The target was the enamine deaminase RidA, of the YjgF/YER057c/UK114 family.

Target sequence: MRAIVPPGMENFPAQSGYSPGMICNGFLFMAGQLGRDAQMNVIADPEAQFARAFENVGRILTEAGCAVRDIVDLTTFHVGLQSHIGLFKQVRDRFMQGHQPPWTAIGIVELSRPGLLVEIKATARLPVA

Starting nanobody, numbered sequentially along the chain: QVQLVESGGGLVQPGGSLRLSCAASGFSFDFFVMNWVRQPPGKGLEWVSDISDDGTKTTYADSVEGRFTIIRDNDKKMVYLQMTSLKTEDTAVYYCARGFNFPQFPHSVSGLSYEGQGTQVTVSS

Structure prediction before any mutation:
């Protein structure tokens, strides 16, 4: 197993007690990703928040040598799911660039900080060299 | 509502210069990577350049590197493409587009948001 810690997430294992990603048996398992800026503030604008959450998935993918097309499973957790799902799908489709992984969307009561609307949990395959 | 309005195109001779502009509105501009893409006559879209949300990182297609400069002004919600040493193969409709801000295959034109009509650049001797 190998931990994946992209630039900007170097402190997460020691200070937060989890790895952003972990490679095991040809798969990249990623911690759930949130829509927060470089200063760890929650982004208030829903479209920008959703985009940032996907960008954070992308940073872990890139550090592991994976592309967006390597995502094999997508689970998303939403506060106010029905209010935001249409906008979220638009952002998802831009990020996926035509890739269509299995997707589960679940409405929940709250996330780890006030103002968070989505947490994105993704799993990817490692590309064959 | 999201709007991107491109301008500044025109007819120039090979070796000439142009500056393209893109006015953005209706979204949180400061949070997005901005891109220039182009569509040559009878061909599909091809990626030209991008610039990070804070303007500190730029990338360019090999065909334009050293000749084109992408610039953004977050206060004015503007993106620019300064083009120099123009060639006939630079003839295209140029579009600006929103993209994601992470270091990965940013050269894909799929998944970018195209909201404007584009601006025509014609390089002809």
């Amino acid at each position: 197993m190998r931990a994946i810690v992209p630039p900007g997430m170097e402190n997460f294992p020691a200070q937060s007690g989890y790895s952003p990603g972990m490679i095991c048996n040809g798969f990249l398992f990623m911690a759930g990703q949130l829509g927060r800026d470089a200063q760890m503030n929650v982004i208030a604008d829903p479209e920008a928040q959703f985009a940032r959450a996907f960008e954070n998935v992308g940073r872990i993918l890139t550090e592991a040598g994976c592309a967006v097309r390597d995502i094999v499973d997508l689970t998303t957790f939403h506060v106010g799911l029905q209010s935001h799902i249409g906008l979220f799908k638009q952002v998802r489709d831009r990020f996926m660039q035509g890739h269509q992984p299995p997707w589960t969307a679940i409405g929940i009561v709250e996330l780890s900080r006030p103002g968070l609307l989505v947490e994105i949990k993704a799993t990817a395959r490692l590309p064959v060299a | 509502q999201v709007q991107l309005v491109e301008s500044g195109g025109g007819l120039v001779q090979p070796g000439g210069s142009l500056r393209l502009s893109c006015a953005a509105s209706g979204f949180s501009f400061d949070f997005f990577v901005m891109n220039w893409v182009r569509q040559p006559p009878g061909k599909g879209l091809e990626w030209v350049s991008d610039i990070s949300d804070d303007g500190t990182k730029t990338t360019y297609a090999d065909s334009v590197e050293g000749r084109f400069t992408i610039i953004r002004d977050n206060d004015k919600k503007m993106v620019y493409l300064q083009m120099t040493s123009l060639k006939t193969e630079d003839t295209a409709v140029y579009y600006c587009a929103r993209g994601f801000n992470f270091p990965q295959f940013p050269h894909s034109v799929s998944g970018l948001s195209y909201e404007g009509q584009g601006t025509q650049v014609t390089v002809s001797s």

All structures and binding effects described here were predicted by computer, not measured at the bench.

## Mutant 1: F32Y+G111F

F32Y+G111F scored below the starting nanobody, which remained the template, the best design so far and the basis for the next mutant. The binder's Phe32, in CDR1, had rested against target Glu47 and Ala51, while Gly111 in CDR3 had only grazed target Arg94 and Gln97. Both mutations added bulk, but the mutant could not be placed reliably on the target, and neither could be singled out.

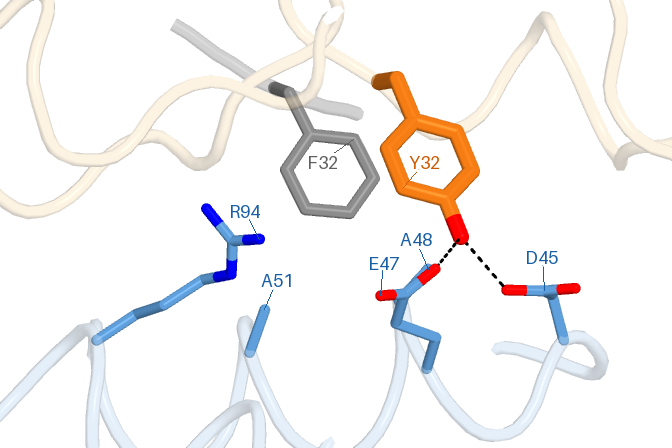
F32Y near target Glu47, Ala48 and Ala51, with the old side chain gray, the new one orange and target residues blue. Dashes in these pictures mark polar contacts in a single prediction; the text goes by what most predictions agree on, which may be fewer bonds.

## Mutant 2: F100S+N101T

Predicted affinity fell sharply with F100S+N101T. In the template's CDR3, Phe100 lay against Ala51, Glu55, Val91, Arg94 and Phe95 on the target's helices, and Asn101 made backbone hydrogen bonds to target Glu55 and Arg59. No convincing complex emerged. Serine probably could not cover the surface that the ring had buried, though the threonine may also have hurt.

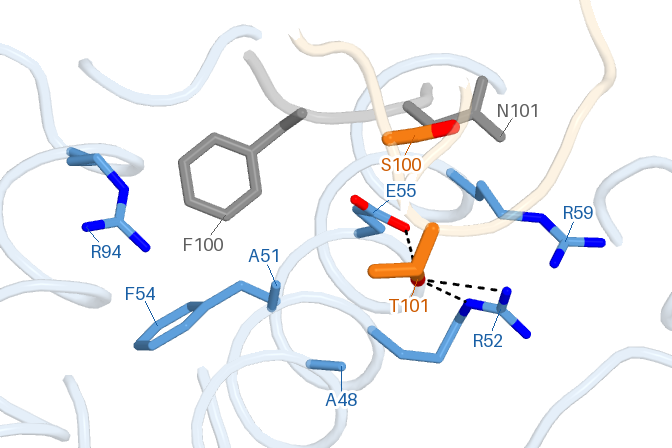
F100S+N101T beside target Ala51, Glu55, Arg59 and Arg94.

## Mutant 3: F32T

F32T alone came out far behind in the prediction. Threonine is short, branched and polar, and it presumably could not replace the ring's packing against target Glu47 and Ala51. The binding mode became uncertain.

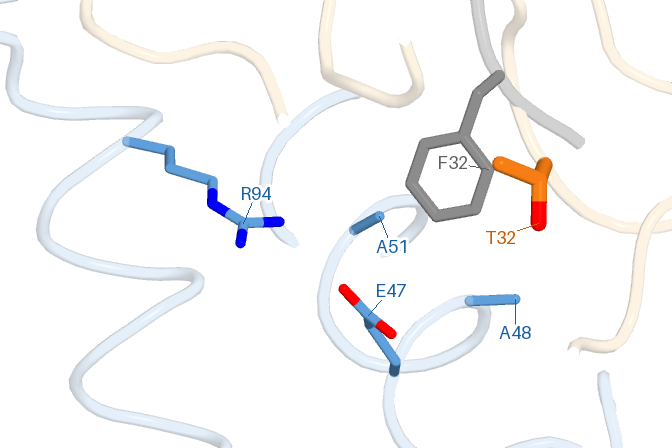
F32T with target Glu47, Ala48, Ala51 and Arg94.

## Mutant 4: G111E

With G111E, predicted affinity rose, and this mutant became the template. Where glycine had offered no side chain, Glu111 lay against target Gln97 and hydrogen-bonded to it, a plausible source of the gain.

Packing also shifted elsewhere. The binder's Phe102 picked up target Ala51 and Phe54, and Asn101 settled against target Glu55. In exchange, Phe32 left target Ala51, and Phe100 left target Glu55 and Phe95.

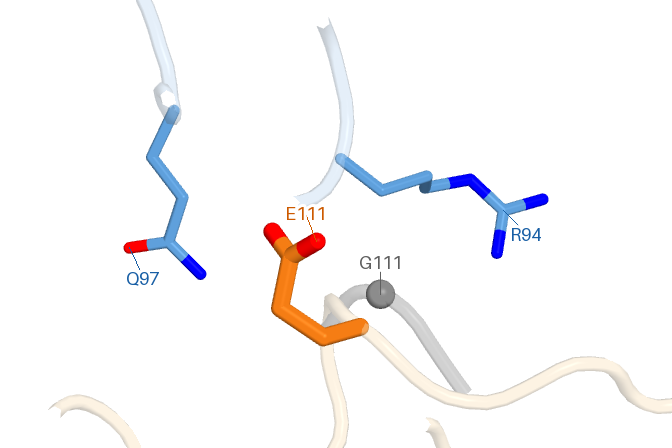
G111E near target Arg94 and Gln97, with the old binder superimposed on the new pose.

## Mutant 5: F100Y+E111A

The F100Y+E111A mutant scored below the new template. Tyr100 kept the ring's contacts with target Ala51, Val91 and Arg94 and added packing and a hydrogen bond to Glu47. The binder's Gln104 also gained a hydrogen bond to the backbone of target Gly58. Ala111, however, lost the hold on target Gln97. That loss may have outweighed the gains, or the tyrosine hydroxyl may have been costly to bury.

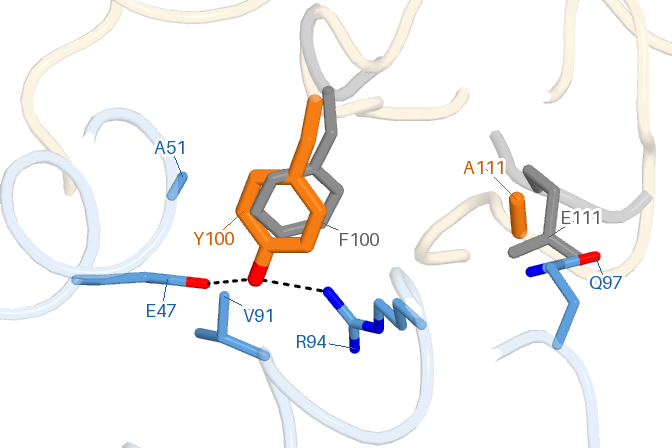
F100Y+E111A among target Glu47, Ala51, Val91, Arg94 and Gln97.

## Mutant 6: R98H+F100V

R98H+F100V brought a large fall in predicted affinity. Arg98, at the base of CDR3, had formed a salt bridge with target Glu47, which a shorter, mostly neutral histidine was unlikely to keep. Valine preserved the hydrophobic character of Phe100 but had less reach toward target Ala51, Val91 and Arg94. Without a dependable model of the complex, both explanations remained possible.

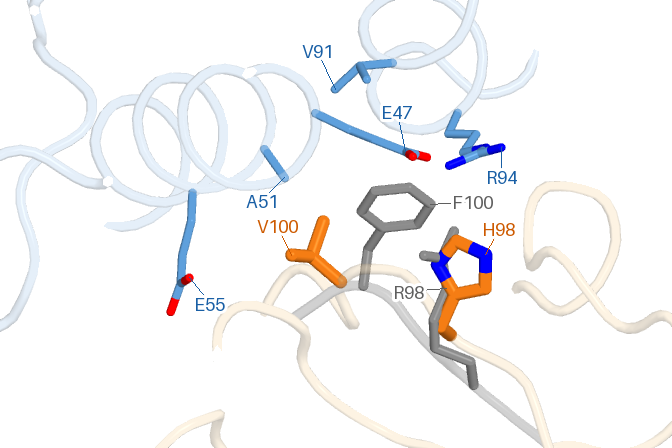
R98H+F100V facing target Glu47, Ala51, Val91 and Arg94.

## Mutant 7: F100D

The single mutation F100D scored far below the template. It replaced the ring that had covered target Ala51, Val91 and Arg94 with a small carboxylate, and no clear binding mode remained. Burying a charge against nonpolar side chains is costly, and the nearby arginine apparently did not compensate.

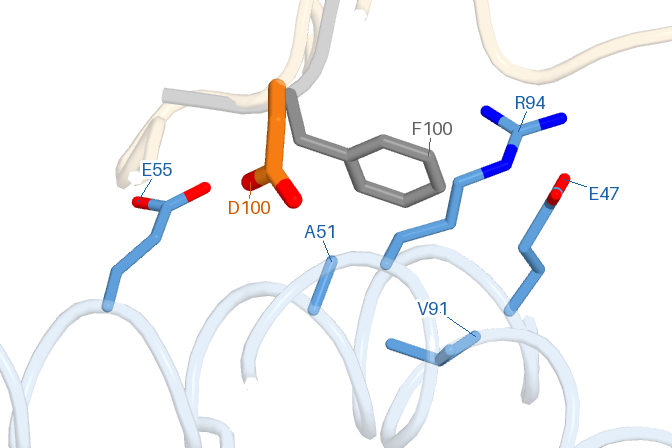
F100D overlaid on the template's pose, near target Ala51, Val91 and Arg94.

## Mutant 8: N101D+P103L

N101D+P103L finished far behind in the prediction. The binder's Asn101 had leaned on target Glu55, and Pro103 on Glu55, Gly58 and Arg59 along the same helix. Aspartate may have been repelled by Glu55, while leucine added bulk and removed proline's restraint on the loop. The modelled complex was too uncertain to show either effect.

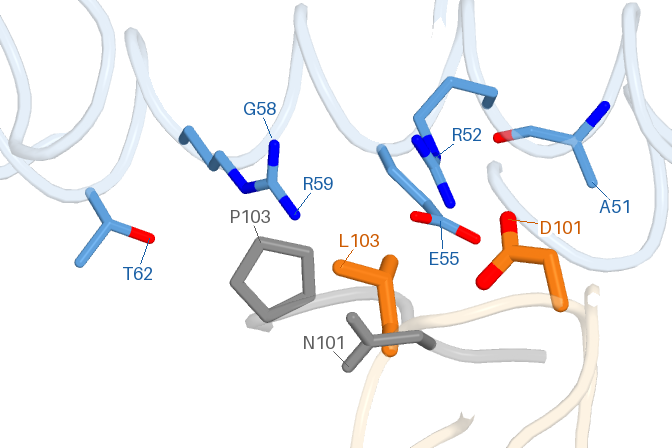
N101D+P103L overlaid on the template's pose, along target Glu55, Gly58, Arg59 and Thr62.

## Mutant 9: S28H+E111T

Predicted affinity fell with S28H+E111T. His28 in CDR1 touched target Asp45, as serine had, but Thr111 lost the hydrogen bond and packing with target Gln97. New contacts from binder Phe31 to Asp45 and Phe100 to Glu47 did not rescue the mutant, nor did a hydrogen bond from binder Ser110 to Gln97. Together with mutant 5, this suggested that glutamate suited position 111, although both carried a second mutation.

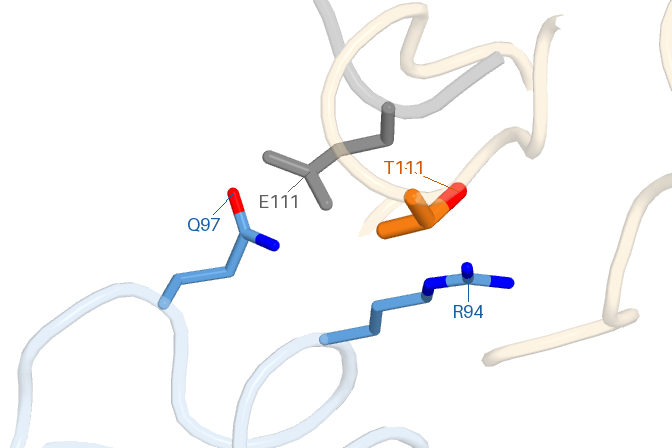
E111T beside target Arg94 and Gln97.

## Mutant 10: F31Y+F105L

F31Y+F105L came out ahead in the prediction, and both mutations joined G111E in the template. Tyr31 covered target Ile43 and Ala48, as phenylalanine had. The smaller Leu105 in CDR3 stayed on target Gln97 but no longer reached Val68. The binder's Gln104 also lost its packing on Val68, and Glu111 its hydrogen bond and packing with Gln97. These contacts did not explain the improvement.

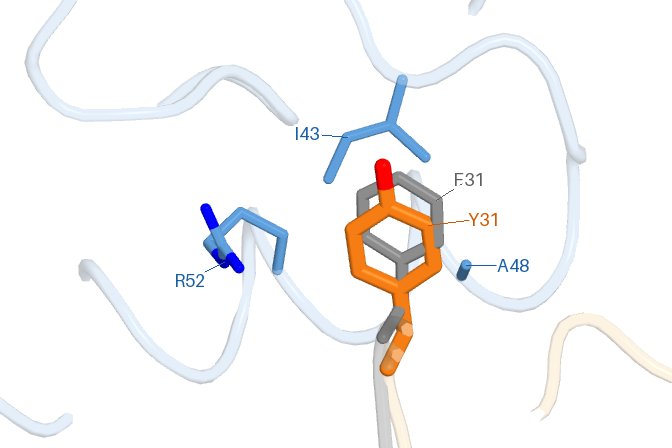
F31Y next to target Ile43, Ala48 and Arg52.

## Mutant 11: S28A+S110R

S28A+S110R scored above the template and was carried forward. Ala28 still sat against target Asp45, so that contact needed no hydroxyl. Arg110 in CDR3, like the serine before it, found no lasting partner on the target, and binder Glu111 lost a backbone hydrogen bond to target Arg94. The source of the gain was unclear.

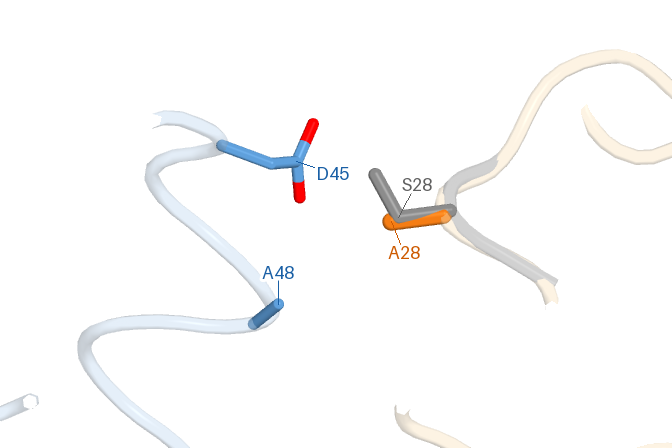
S28A with target Asp45 and Ala48.

## Mutant 12: S113D

Predicted affinity rose with S113D, which entered the template. Ser113, near the end of CDR3, had only brushed target Arg94, whereas Asp113 formed a salt bridge with it. The backbone hydrogen bond from binder Glu111 to Arg94 also returned. The charge pair probably anchored this end of the loop.

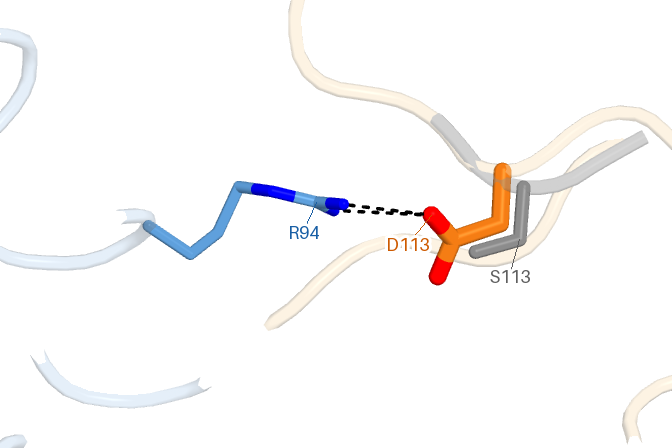
S113D beside target Arg94.

## Mutant 13: R98S+N101L

The prediction put R98S+N101L far behind the template. Serine could not supply Arg98's salt bridge to target Glu47, and leucine put a nonpolar group where Asn101 had met target Glu55. The nanobody found no well-defined position. As in mutant 6, losing the salt bridge was a likely cause, but Arg98 was not mutated alone in either case.

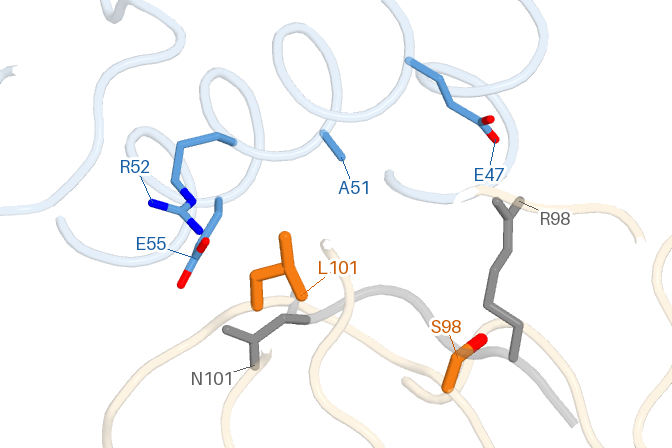
R98S+N101L near target Glu47, Ala51, Arg52 and Glu55.

## Mutant 14: F27L+F32L

With F27L+F32L, predicted affinity fell steeply. In CDR1, Phe27 had made only glancing contact with target Glu47, while Phe32 had pressed against Glu47 and Ala48. No trustworthy complex resulted. Given mutants 1 and 3, position 32 seemed to prefer a plain aromatic ring, although Phe27 may also have supported the loop's shape.

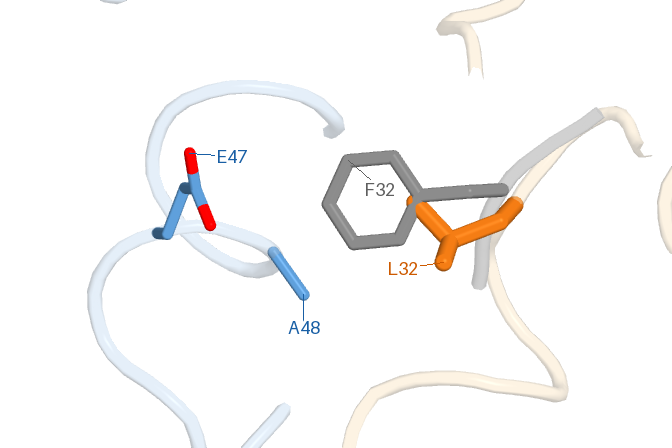
F32L facing target Glu47 and Ala48.

## Mutant 15: F102L

F102L by itself scored far below the template. The binder's Phe102 had spanned two target helices, touching Ala51, Phe54 and Glu55 on one and Arg94 and Phe95 on the other. Leu102 reached only Glu55 and Gly58, and the nanobody shifted.

Binder Phe32 and Phe100 gained packing on Ala51 and Glu55, respectively, but Asn101 came away from target Glu55, and Pro103 from Glu55 and Gly58. The binder's Arg98 also ended up near the like-charged target Arg94. Hydrophobicity alone was apparently insufficient at a site suited to a broad, flat ring.

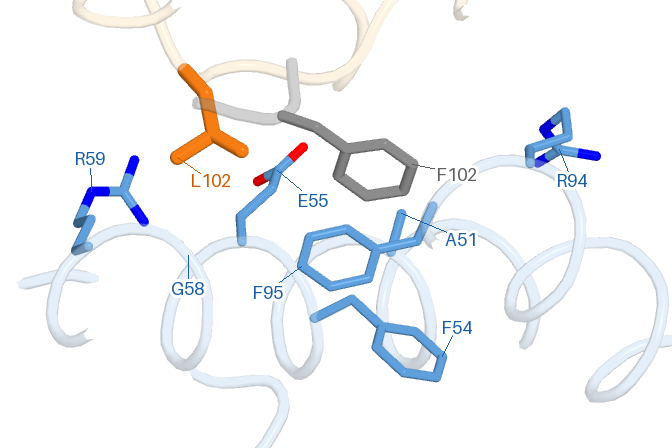
F102L among target Ala51, Phe54, Glu55, Gly58, Arg94 and Phe95.

## Mutant 16: D113K

D113K came out behind in the prediction, so the template kept aspartate. The salt bridge to target Arg94 disappeared, Lys113 made no persistent contact, and binder Pro103 slipped off target Glu55 and Arg59. With neutral serine and positive lysine both trailing aspartate, negative charge appeared to be what mattered here.

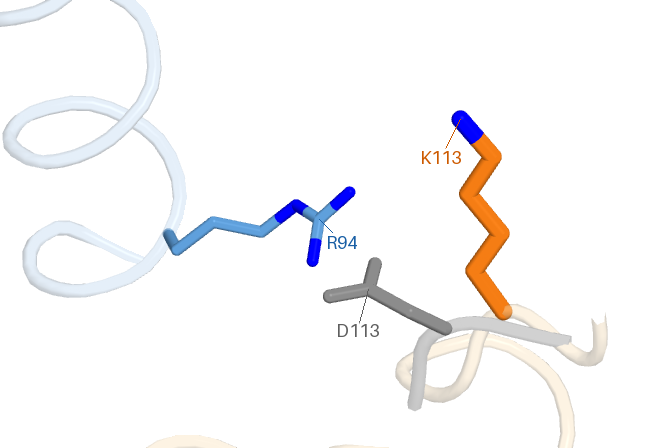
D113K next to target Arg94.

## The final design

The best design was mutant 12, which carried S28A+F31Y+F105L+S110R+G111E+S113D. It scored far above the starting nanobody, and its interface was predicted with confidence.

Final sequence: QVQLVESGGGLVQPGGSLRLSCAASGFAFDYFVMNWVRQPPGKGLEWVSDISDDGTKTTYADSVEGRFTIIRDNDKKMVYLQMTSLKTEDTAVYYCARGFNFPQLPHSVRELDYEGQGTQVTVSS

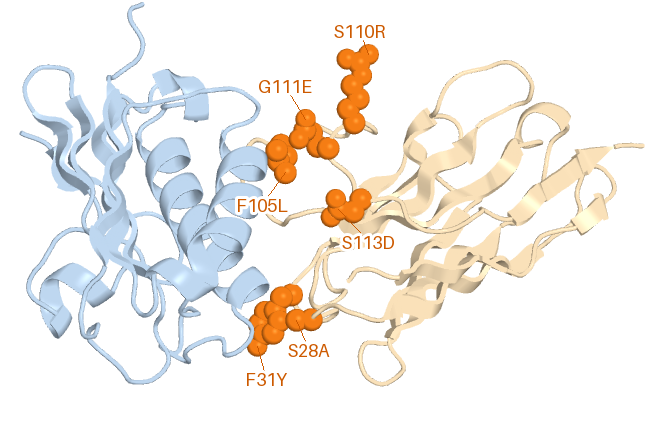
The final complex, with the target pale blue, the binder pale orange and side chains that differ from the start as orange spheres.

## What the predictions favored

Against RidA, the predictions favored an aromatic core: binder Phe102 between the helices near target Phe54 and Phe95, Phe100 over target Ala51, Val91 and Arg94, and Phe32 against target Glu47 and Ala48. Around it, binder Tyr31 covered Ile43, Asn101 and Pro103 followed the helix bearing Glu55, and Gln104, never mutated, hydrogen-bonded to target Thr62 and the backbone of Cys66 and Val68.

They also favored complementary charges. The clearest case was aspartate at binder position 113, opposite target Arg94. The binder's Arg98 paired with target Glu47 and its Asp53 with target Arg52, though neither was tested alone. Glutamate was preferred at binder position 111, even though its bond to target Gln97 did not last.

The changes to avoid, by these predictions, were removing the ring at binder position 32, 100 or 102, even for an aliphatic side chain, and placing a positive charge at 113. Replacing Arg98, Asn101 or Pro103 also looked risky, on the weaker evidence of double mutants.